The chemical problem at this site is a mixed surface: exposed loop backbone, aromatic and aliphatic side chains, and helices carrying both lysines and acidic residues all lie close together. The target is the addiction module toxin RelE from the Patescibacteria group, and the binder is a nanobody (VHH).

Target sequence: MANSPKLNFVFSIEFKKILEKMAKKDKLGLKKIEDQIYKIISNPLVGKPLRNVMKNYRRVHIGHFVLVYKIENKEITFADYDHHDRIYKKYSFI

Starting nanobody: EVQLVESGGRLVRTGGSLRLSCAASGDTLIILIIGWFRQAPGKEREVVAEIFRLAGGWWHADFVKGRFTISRDNAKNTVYLQMNSLKPEDTAVYYCAAISLSSENNEYDHWGQGTQVTVSS

Predicted structure:
């Protein structure tokens, strides 16, 4: 209880790997993602639905990149980050 | 590895001010969040404030709101806790802690040794 953060969110395993790679090569990009994470925690509905049939998944644009997150049971999971072309292709078959 | 070293704790009078420092070293780019905790004798450790390491988002506990301010200096890899209007109830060991990108379950996984703050009547 005392060791738990008050900022309520979860990172998927895949998202953690993306952030770890960025920490080595793209400090500016990592800072932009952290700014968006804070905004999303403060107002989870700021992003738009990723697809109509994936109502729990939302996204925001960071330049040419897309940050994907999920809201379920009042918990926010940050799930993916990539160039918008690859994100929309990846999720077009779901 | 990430190491955190607190400094600045001392004896101060009620109504006084004090700034604590948390110097981070090692692989500091994997740090996501730095928090200040405190533990008074016989009490459970409690979170005081949290800040994103690289971005500007922060949070303060209600019991310190308006009196304590967390801030950072990224050039020095240091996070501060400015404590104003100190009360005897603020007497505790203050700990700096971090959530890294490698943390399981998004919990604080790195801790400093603590610095004692004592507020006299």
């Amino acid at each position: 209880m005392a060791n738990s953060p008050k900022l309520n969110f979860v990172f998927s395993i895949e998202f953690k790997k993306i952030l770890e790679k960025m920490a080595k090569k793209d400090k500016l990009g990592l800072k932009k993602i952290e700014d968006q994470i804070y905004k999303i925690i403060s107002n989870p509905l700021v992003g738009k639905p990723l697809r109509n049939v994936m109502k729990n998944y939302r996204r925001v644009h960071i330049g040419h990149f897309v940050l994907v997150y999920k809201i379920e049971n009042k918990e926010i999971t940050f799930a993916d980050y990539d160039h918008h072309d690859r994100i929309y292709k990846k999720y077009s078959f779901i | 590895e990430v190491q955190l070293v607190e400094s600045g704790g001392r004896l101060v009078r009620t109504g006084g001010s004090l700034r604590l420092s948390c110097a981070a070293s090692g692989d500091t780019l994997i740090i996501l969040i730095i928090g200040w905790f405190r533990q008074a004798p016989g009490k459970e450790r409690e979170v005081v404030a949290e800040i994103f390491r690289l971005a500007g988002g922060w949070w303060h506990a209600d019991f310190v709101k308006g009196r304590f301010t967390i801030s950072r200096d990224n050039a020095k890899n240091t996070v501060y806790l400015q404590m104003n209007s100190l009360k005897p109830e603020d007497t505790a060991v203050y700990y700096c802690a971090a959530i890294s990108l490698s943390s399981e379950n998004n919990e604080y996984d790195h801790w400093g040794q603590g610095t004692q703050v004592t507020v006299s009547s």

Every structure and change in binding described here is predicted, and none is measured. Numbering runs sequentially along each chain and follows no antibody scheme. Each variant is ranked against the baseline, meaning the best design so far, and its edits carry forward only if it ranks higher.

## Trial 1: S102D+N106K

S102D+N106K is expected to weaken binding. In the baseline's CDR3, Ser102 grazes target Glu20, and Asn106 hydrogen bonds to the backbone of target Phe9. The variant cannot be placed reliably on the target. An aspartate near Glu20 could be repelled, and lysine could give up the backbone bond, but the two effects cannot be separated here.

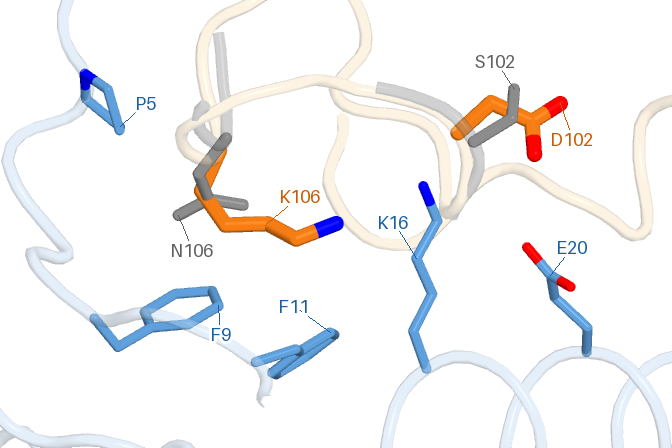
S102D+N106K is shown with old side chains in gray, new ones in orange, and target residues, including Phe9, Lys16 and Glu20, in blue. In every panel, a dashed line is a polar contact in that particular model; the text counts only contacts that most of the models share.

## Trial 2: S102T

For S102T, the predicted verdict is neutral. Threonine keeps the hydroxyl and adds a methyl, yet it only brushes target Glu20, as serine does. Binder Asn106 picks up packing against target Phe9 without lifting the ranking, so serine stays.

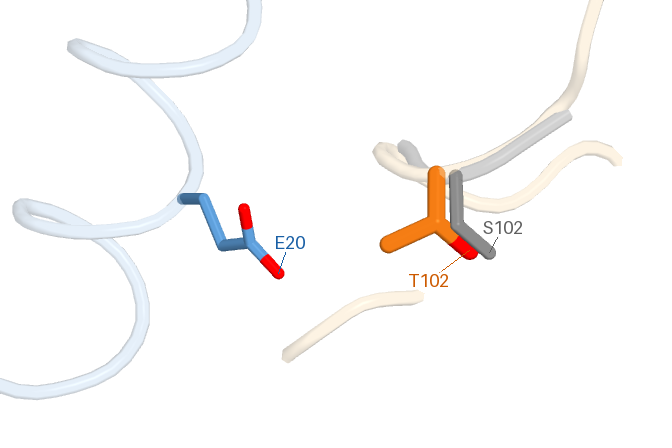
S102T is shown beside target Glu20.

## Trial 3: N106Y

With N106Y, the modelled interaction is essentially unaffected. This CDR3 residue exchanges a hydrogen bond to the backbone of target Phe9 for packing against the same residue. The trade appears roughly even, and the baseline keeps asparagine.

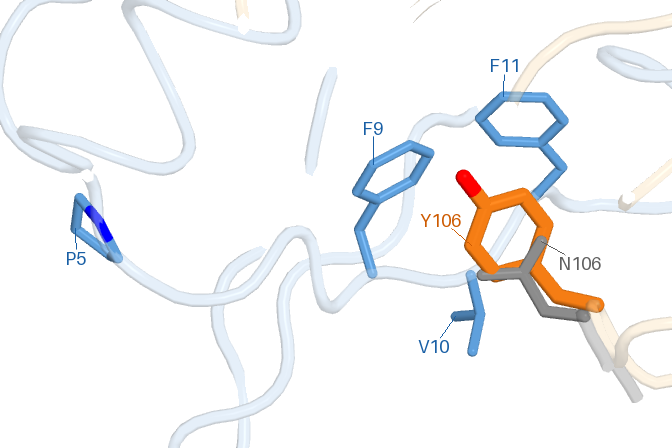
N106Y is shown with target Pro5, Phe9, Val10 and Phe11.

## Trial 4: F52H

Computationally, the F52H variant binds less well than the baseline. Phe52 in CDR2 lies against target Leu7 and Phe9 in a loop and Glu34, Ile37 and Tyr38 in a helix. With histidine, no dependable binding arrangement emerges. Its smaller, more polar ring is probably a poor match for these largely nonpolar surroundings.

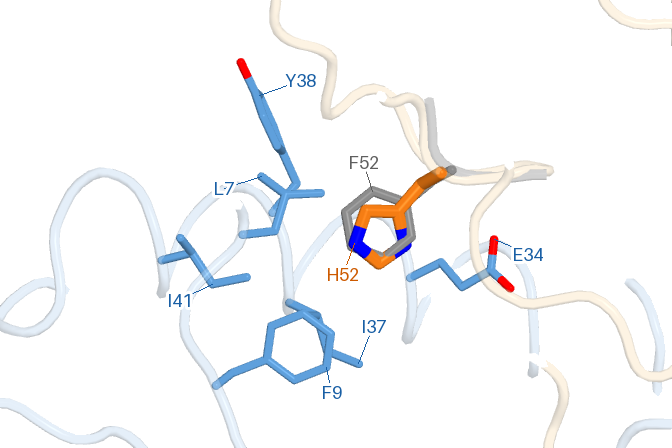
F52H is laid onto the baseline pose among target Leu7, Phe9, Glu34, Ile37 and Tyr38.

## Trial 5: I33H

With I33H, the binder is predicted to rank below the baseline. Ile33 in CDR1 rests against target Phe9, whereas the histidine variant has no well-defined position on the target. A plausible cost is taking histidine's ring nitrogens out of water without giving them hydrogen-bond partners.

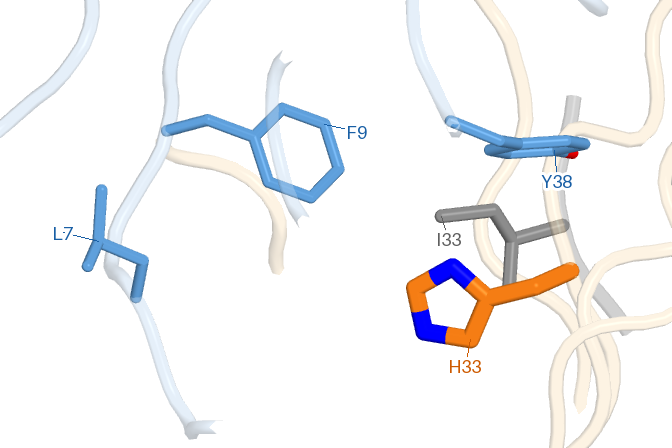
I33H is shown with target Leu7, Phe9 and Tyr38.

## Trial 6: L101E

L101E is expected to reduce binding. Leu101 in CDR3 leans on a target helix at Leu19 and Glu20, and with glutamate the structure of the complex becomes uncertain. A carboxylate would offer little to the target's leucine and could repel its glutamate.

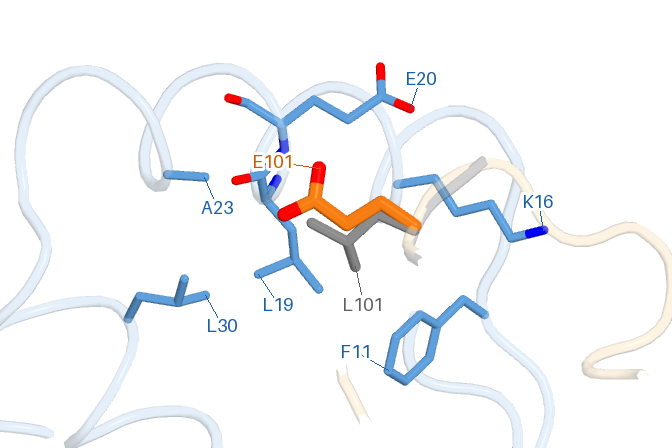
L101E is laid onto the baseline pose near target Lys16, Leu19, Glu20 and Ala23.

## Trial 7: F52S

The computed verdict on F52S is that it destabilizes binding. Serine is far too short to span the target from Leu7 and Phe9 to Ile37 and Tyr38 as phenylalanine does, and the variant finds no convincing fit. Together with F52H, this suggests that the position needs a large nonpolar surface.

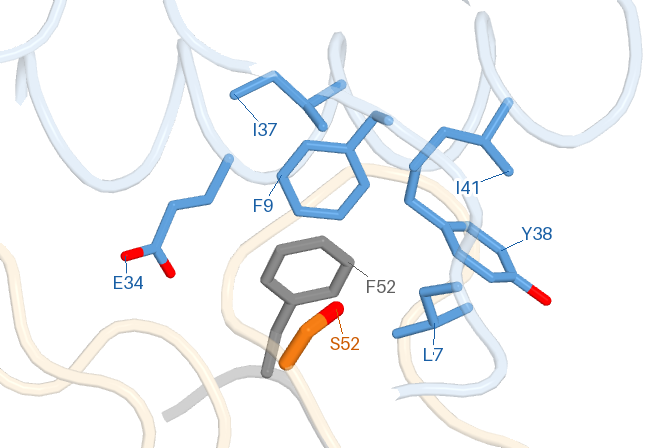
F52S is laid onto the baseline pose among target Leu7, Phe9, Ile37 and Tyr38.

## Trial 8: G56I+L101H

With G56I+L101H, the predicted interaction suffers. Gly56 in CDR2 only skims target Asp35, while binder Leu101 contacts target Leu19 and Glu20. The variant's placement is too uncertain to assign new contacts. Isoleucine may strain a loop built around glycine, histidine may replace leucine's packing poorly, or both may contribute.

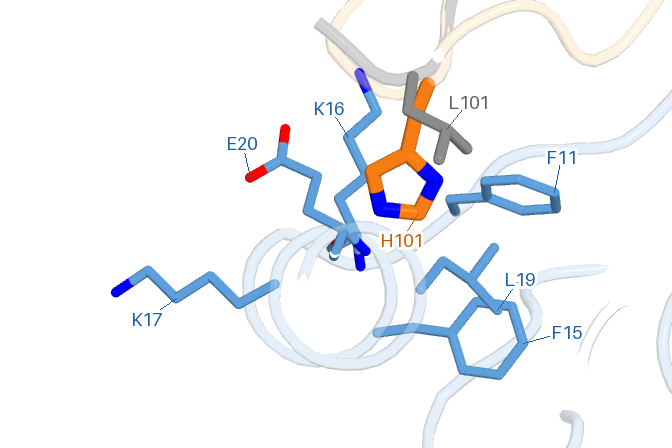
L101H is laid onto the baseline pose near target Phe11, Lys16, Leu19 and Glu20.

## Trial 9: L29I

Computationally, the L29I variant binds comparably to the baseline. Leu29 in CDR1 touches target Lys27, and isoleucine keeps that contact while also reaching target Ala23. Binder Asn106 again settles against target Phe9. The added contacts bring no clear advantage, so the starting design remains the baseline.

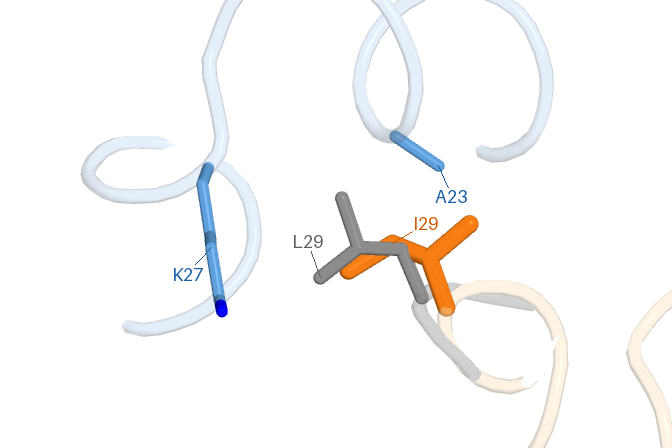
L29I is shown beside target Ala23 and Lys27.

## Trial 10: Y108F

With Y108F, the binder is predicted to rank alongside the baseline. Tyr108 in CDR3 sits against target Pro5, but phenylalanine makes no lasting contact. The binder shifts, and its Leu32, Val47 and Glu50 lose packing with target Phe9, Lys6 and Pro5, respectively. The contacts do not explain why the ranking holds, and the edit is not kept.

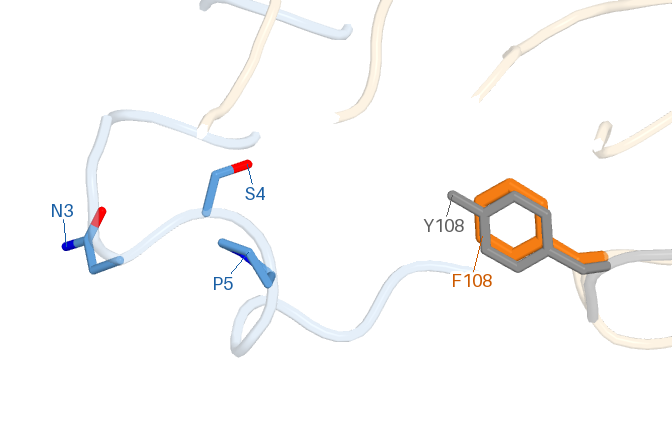
Y108F is shown with target Asn3, Ser4 and Pro5.

## Trial 11: L29S

L29S is expected to improve binding, and it joins the baseline. Serine gives up leucine's contact with target Lys27 and only grazes target Ala23. Binder Asn106 gains packing against target Phe9, but that also happens with the neutral S102T and L29I, so the contacts do not account for the gain. Perhaps this position stays partly exposed to water, where a small polar residue is more comfortable than leucine or isoleucine.

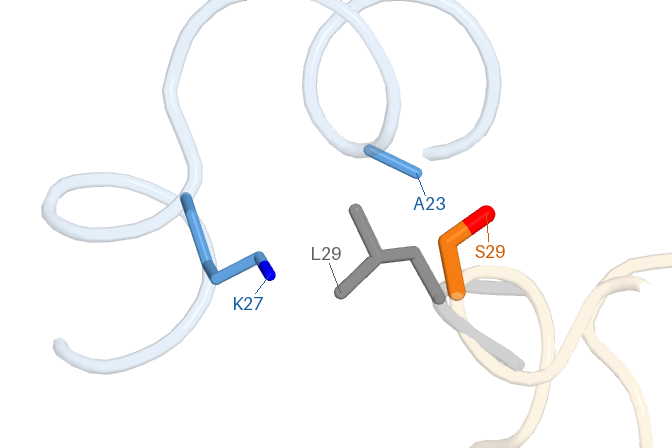
L29S is shown beside target Ala23 and Lys27.

## Trial 12: L54W

For L54W, the predicted effect on binding is destabilizing. In the current baseline, Leu54 in CDR2 lies along a target helix, touching Lys27, Leu30, Lys31 and Glu34, and its backbone hydrogen bonds to that glutamate. The tryptophan variant yields no trustworthy complex. Its rigid double ring may be too bulky to let the backbone approach as closely.

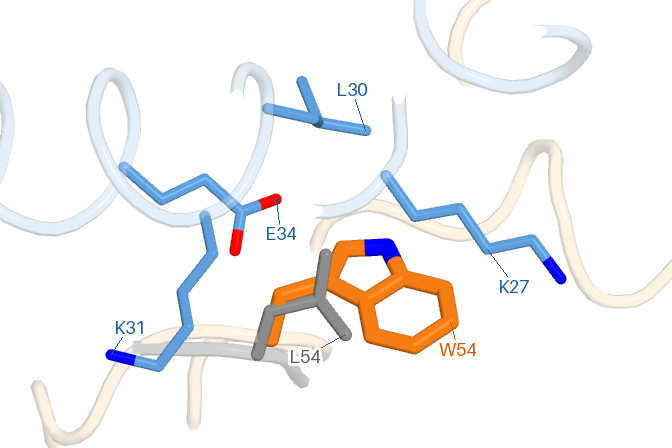
L54W is shown with target Lys27, Leu30, Lys31 and Glu34.

## Trial 13: F52R

With F52R, the modelled interaction suffers badly. Binder Phe52 contacts target Glu34, Ile37 and Tyr38 in this baseline, and arginine leaves the binding mode unresolved. A salt bridge to Glu34 is conceivable, but burying a charge beside Ile37 and Tyr38 probably costs more than it could return. Like histidine and serine, arginine lacks phenylalanine's nonpolar face.

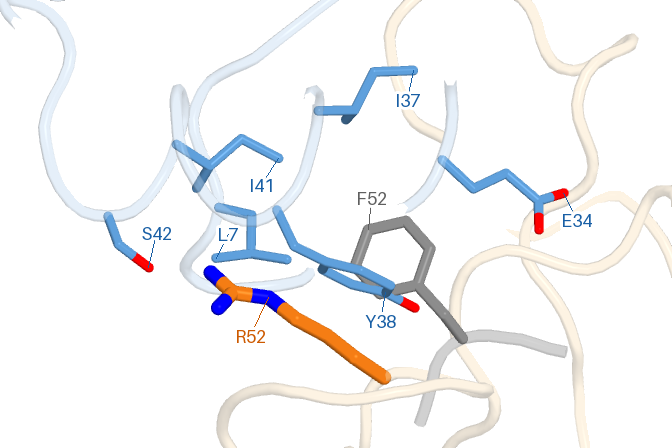
F52R is shown among target Leu7, Glu34, Ile37, Tyr38 and Ile41.

## Trial 14: I99R

Computationally, the I99R variant binds far better than the baseline, so the edit carries forward with L29S. Ile99 in CDR3 touches target Pro5. Arginine instead hydrogen bonds to the backbone of target Leu7 and lies against target Phe9. Binder Ile33 and Glu50 also gain packing with Leu7, as does binder Phe52 with Phe9, while binder Tyr108 loses its packing and backbone hydrogen bond with target Asn3.

Arginine offers reach, donors for a backbone carbonyl and a flat end that suits aromatic neighbours. That combination plausibly seats the target loop more snugly against the binder.

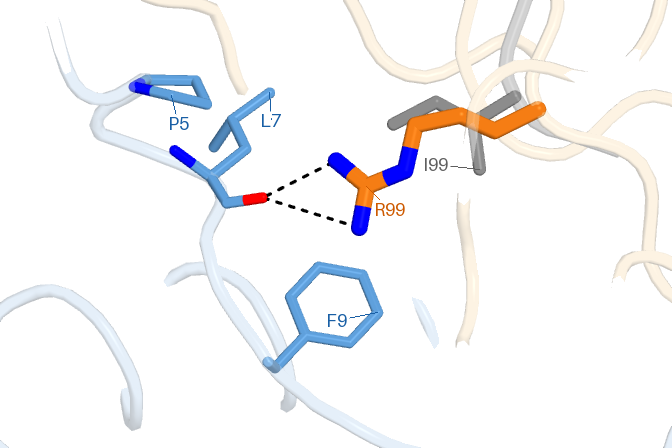
I99R is shown with target Pro5, Leu7 and Phe9.

## Trial 15: G57A+W59N

With G57A+W59N, the binder is predicted to rank below the baseline. In CDR2, alanine turns Gly57's glancing contact with target Tyr38 into proper packing. However, binder Trp59 covers target Lys6 and Leu7, while asparagine scarcely reaches Leu7. Binder Asn106 also loses its bond to the backbone of target Phe9. Removing the large ring seems the likelier cause, though neither edit is tested alone.

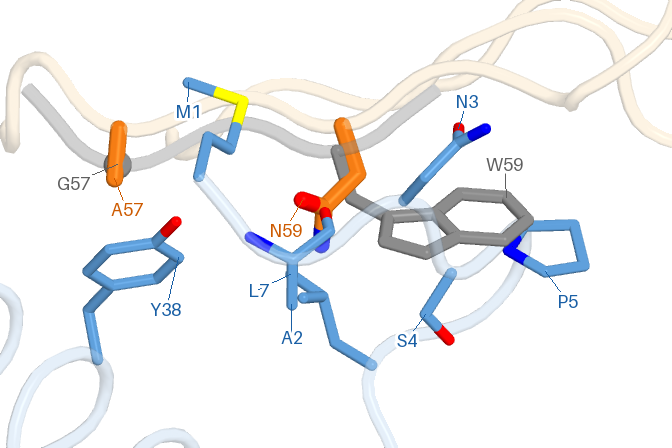
G57A+W59N is shown with target Ser4, Pro5, Leu7 and Tyr38.

## Trial 16: E50V

E50V is expected to weaken binding greatly. Glu50 in CDR2 lies against target Pro5 and Leu7, whereas valine holds no consistent contact. The binder moves, its Leu32 comes off target Phe9, and its Ile33 and Phe52 come off target Leu7. Glutamate's length and polar tip probably help position this loop in a way that a short, branched hydrophobe cannot.

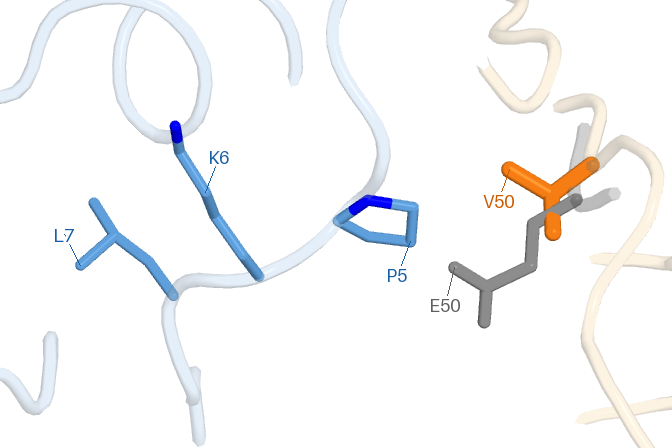
E50V is shown with target Pro5, Lys6 and Leu7.

## Trial 17: A55Y

The computed verdict on A55Y is strongly destabilizing for binding. Ala55 in CDR2 nestles against target Glu34 and Asp35, with its backbone hydrogen bonded to Glu34. With tyrosine, the binder cannot be positioned with confidence. Where the backbone comes this near the helix, there is probably no room for a ring.

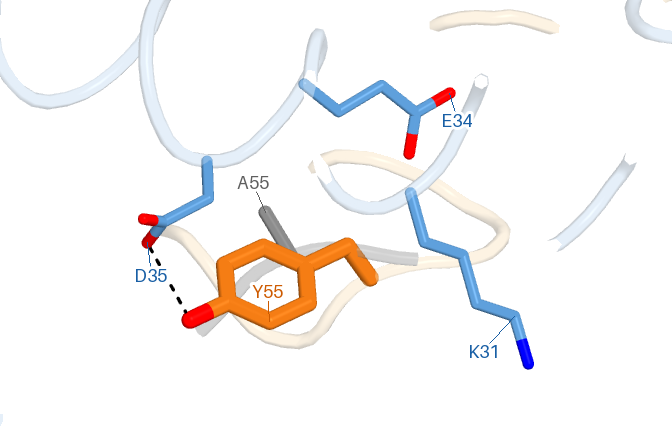
A55Y is shown with target Lys31, Glu34 and Asp35.

## Trial 18: L54N

With L54N, the predicted interaction suffers severely. Leucine's packing along the target helix from Lys27 to Glu34 and its backbone bond give way to faint contact with Lys31 and Glu34. Backbone hydrogen bonds from binder Ala55 to target Glu34 and from binder Trp58 to target Tyr38 also disappear. Binder Arg53 is no longer close to the like charge of target Lys27, but any relief is outweighed. Taken with L54W, this suggests that both leucine's size and its nonpolar character help hold CDR2 in place.

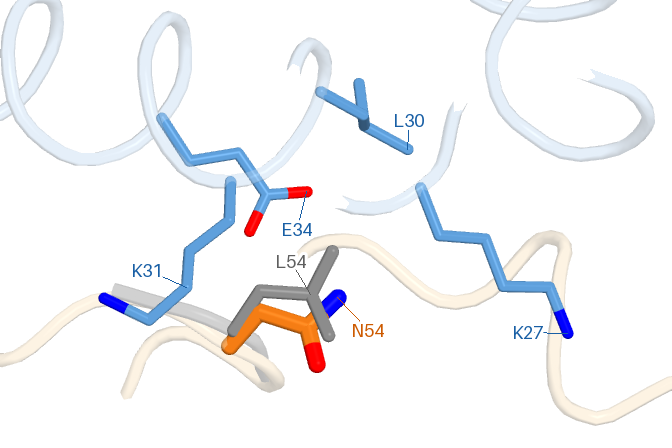
L54N is shown with target Lys27, Leu30, Lys31 and Glu34.

## Trial 19: R53Y+W58F

Computationally, the R53Y+W58F variant binds better than the baseline, and both CDR2 edits are kept. Binder Arg53 holds a positive charge near target Lys27, whereas tyrosine is neutral and lightly touches target Glu34. At binder position 58, the backbone bond to target Tyr38 survives the change of ring. Relief of charge repulsion is the natural reading, but no variant separates the two edits.

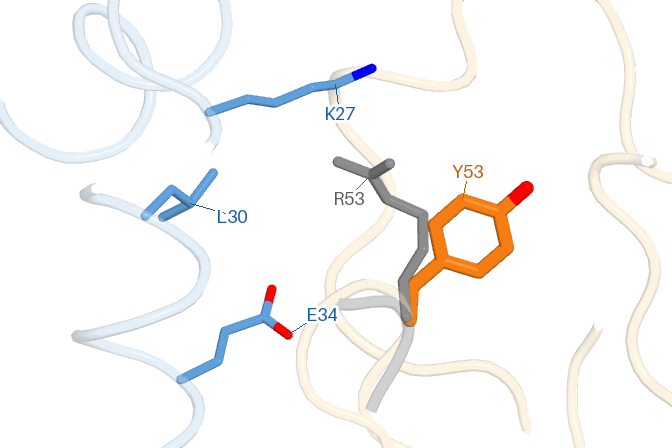
R53Y is shown with target Lys27, Leu30 and Glu34.

## The resulting design and what the target favors

The best design in the series carries L29S+R53Y+W58F+I99R. It is predicted to bind far better than the start, with a confidently modelled interface.

Final nanobody: EVQLVESGGRLVRTGGSLRLSCAASGDTSIILIIGWFRQAPGKEREVVAEIFYLAGGFWHADFVKGRFTISRDNAKNTVYLQMNSLKPEDTAVYYCAARSLSSENNEYDHWGQGTQVTVSS

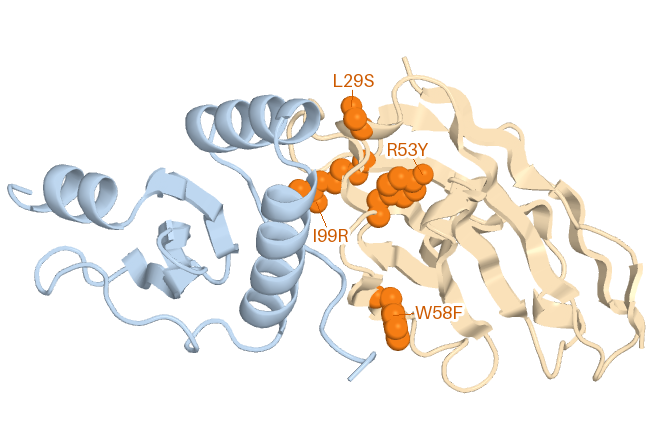
The whole final complex is shown with the target in pale blue, the binder in pale orange and the side chains changed by L29S+R53Y+W58F+I99R as orange spheres.

The predictions favor a nonpolar centre, with binder Phe52 bridging the target's Leu7 and Phe9 and its helix at Ile37 and Tyr38, supported by binder Leu32 and Ile33. Against the helices, they favor leucine at binder positions 54 and 101 and a small residue at 55, which appears to let the CDR2 backbone bond to target Glu34.

Along the target's loop, the favored binder residues have reach and hydrogen-bonding groups: Glu50, Arg99 and, less certainly, Trp59. In the final model, Glu50 and Trp59 bond to the target backbone at Leu7 and Ser4, respectively. Arg99 retains only its packing against target Phe9, so its value may not rest on a hydrogen bond. Elsewhere on the binder, serine is preferred at 29, a neutral residue may help at 53, and threonine at 102, tyrosine at 106 and phenylalanine at 108 are each tolerated.

The predictions argue against polar or charged replacements at binder positions 33, 52, 54 and 101, bulky rings at 54 or 55, and shortening Glu50 to valine. More tentatively, they also argue against placing like charges beside target Glu20 or Lys27.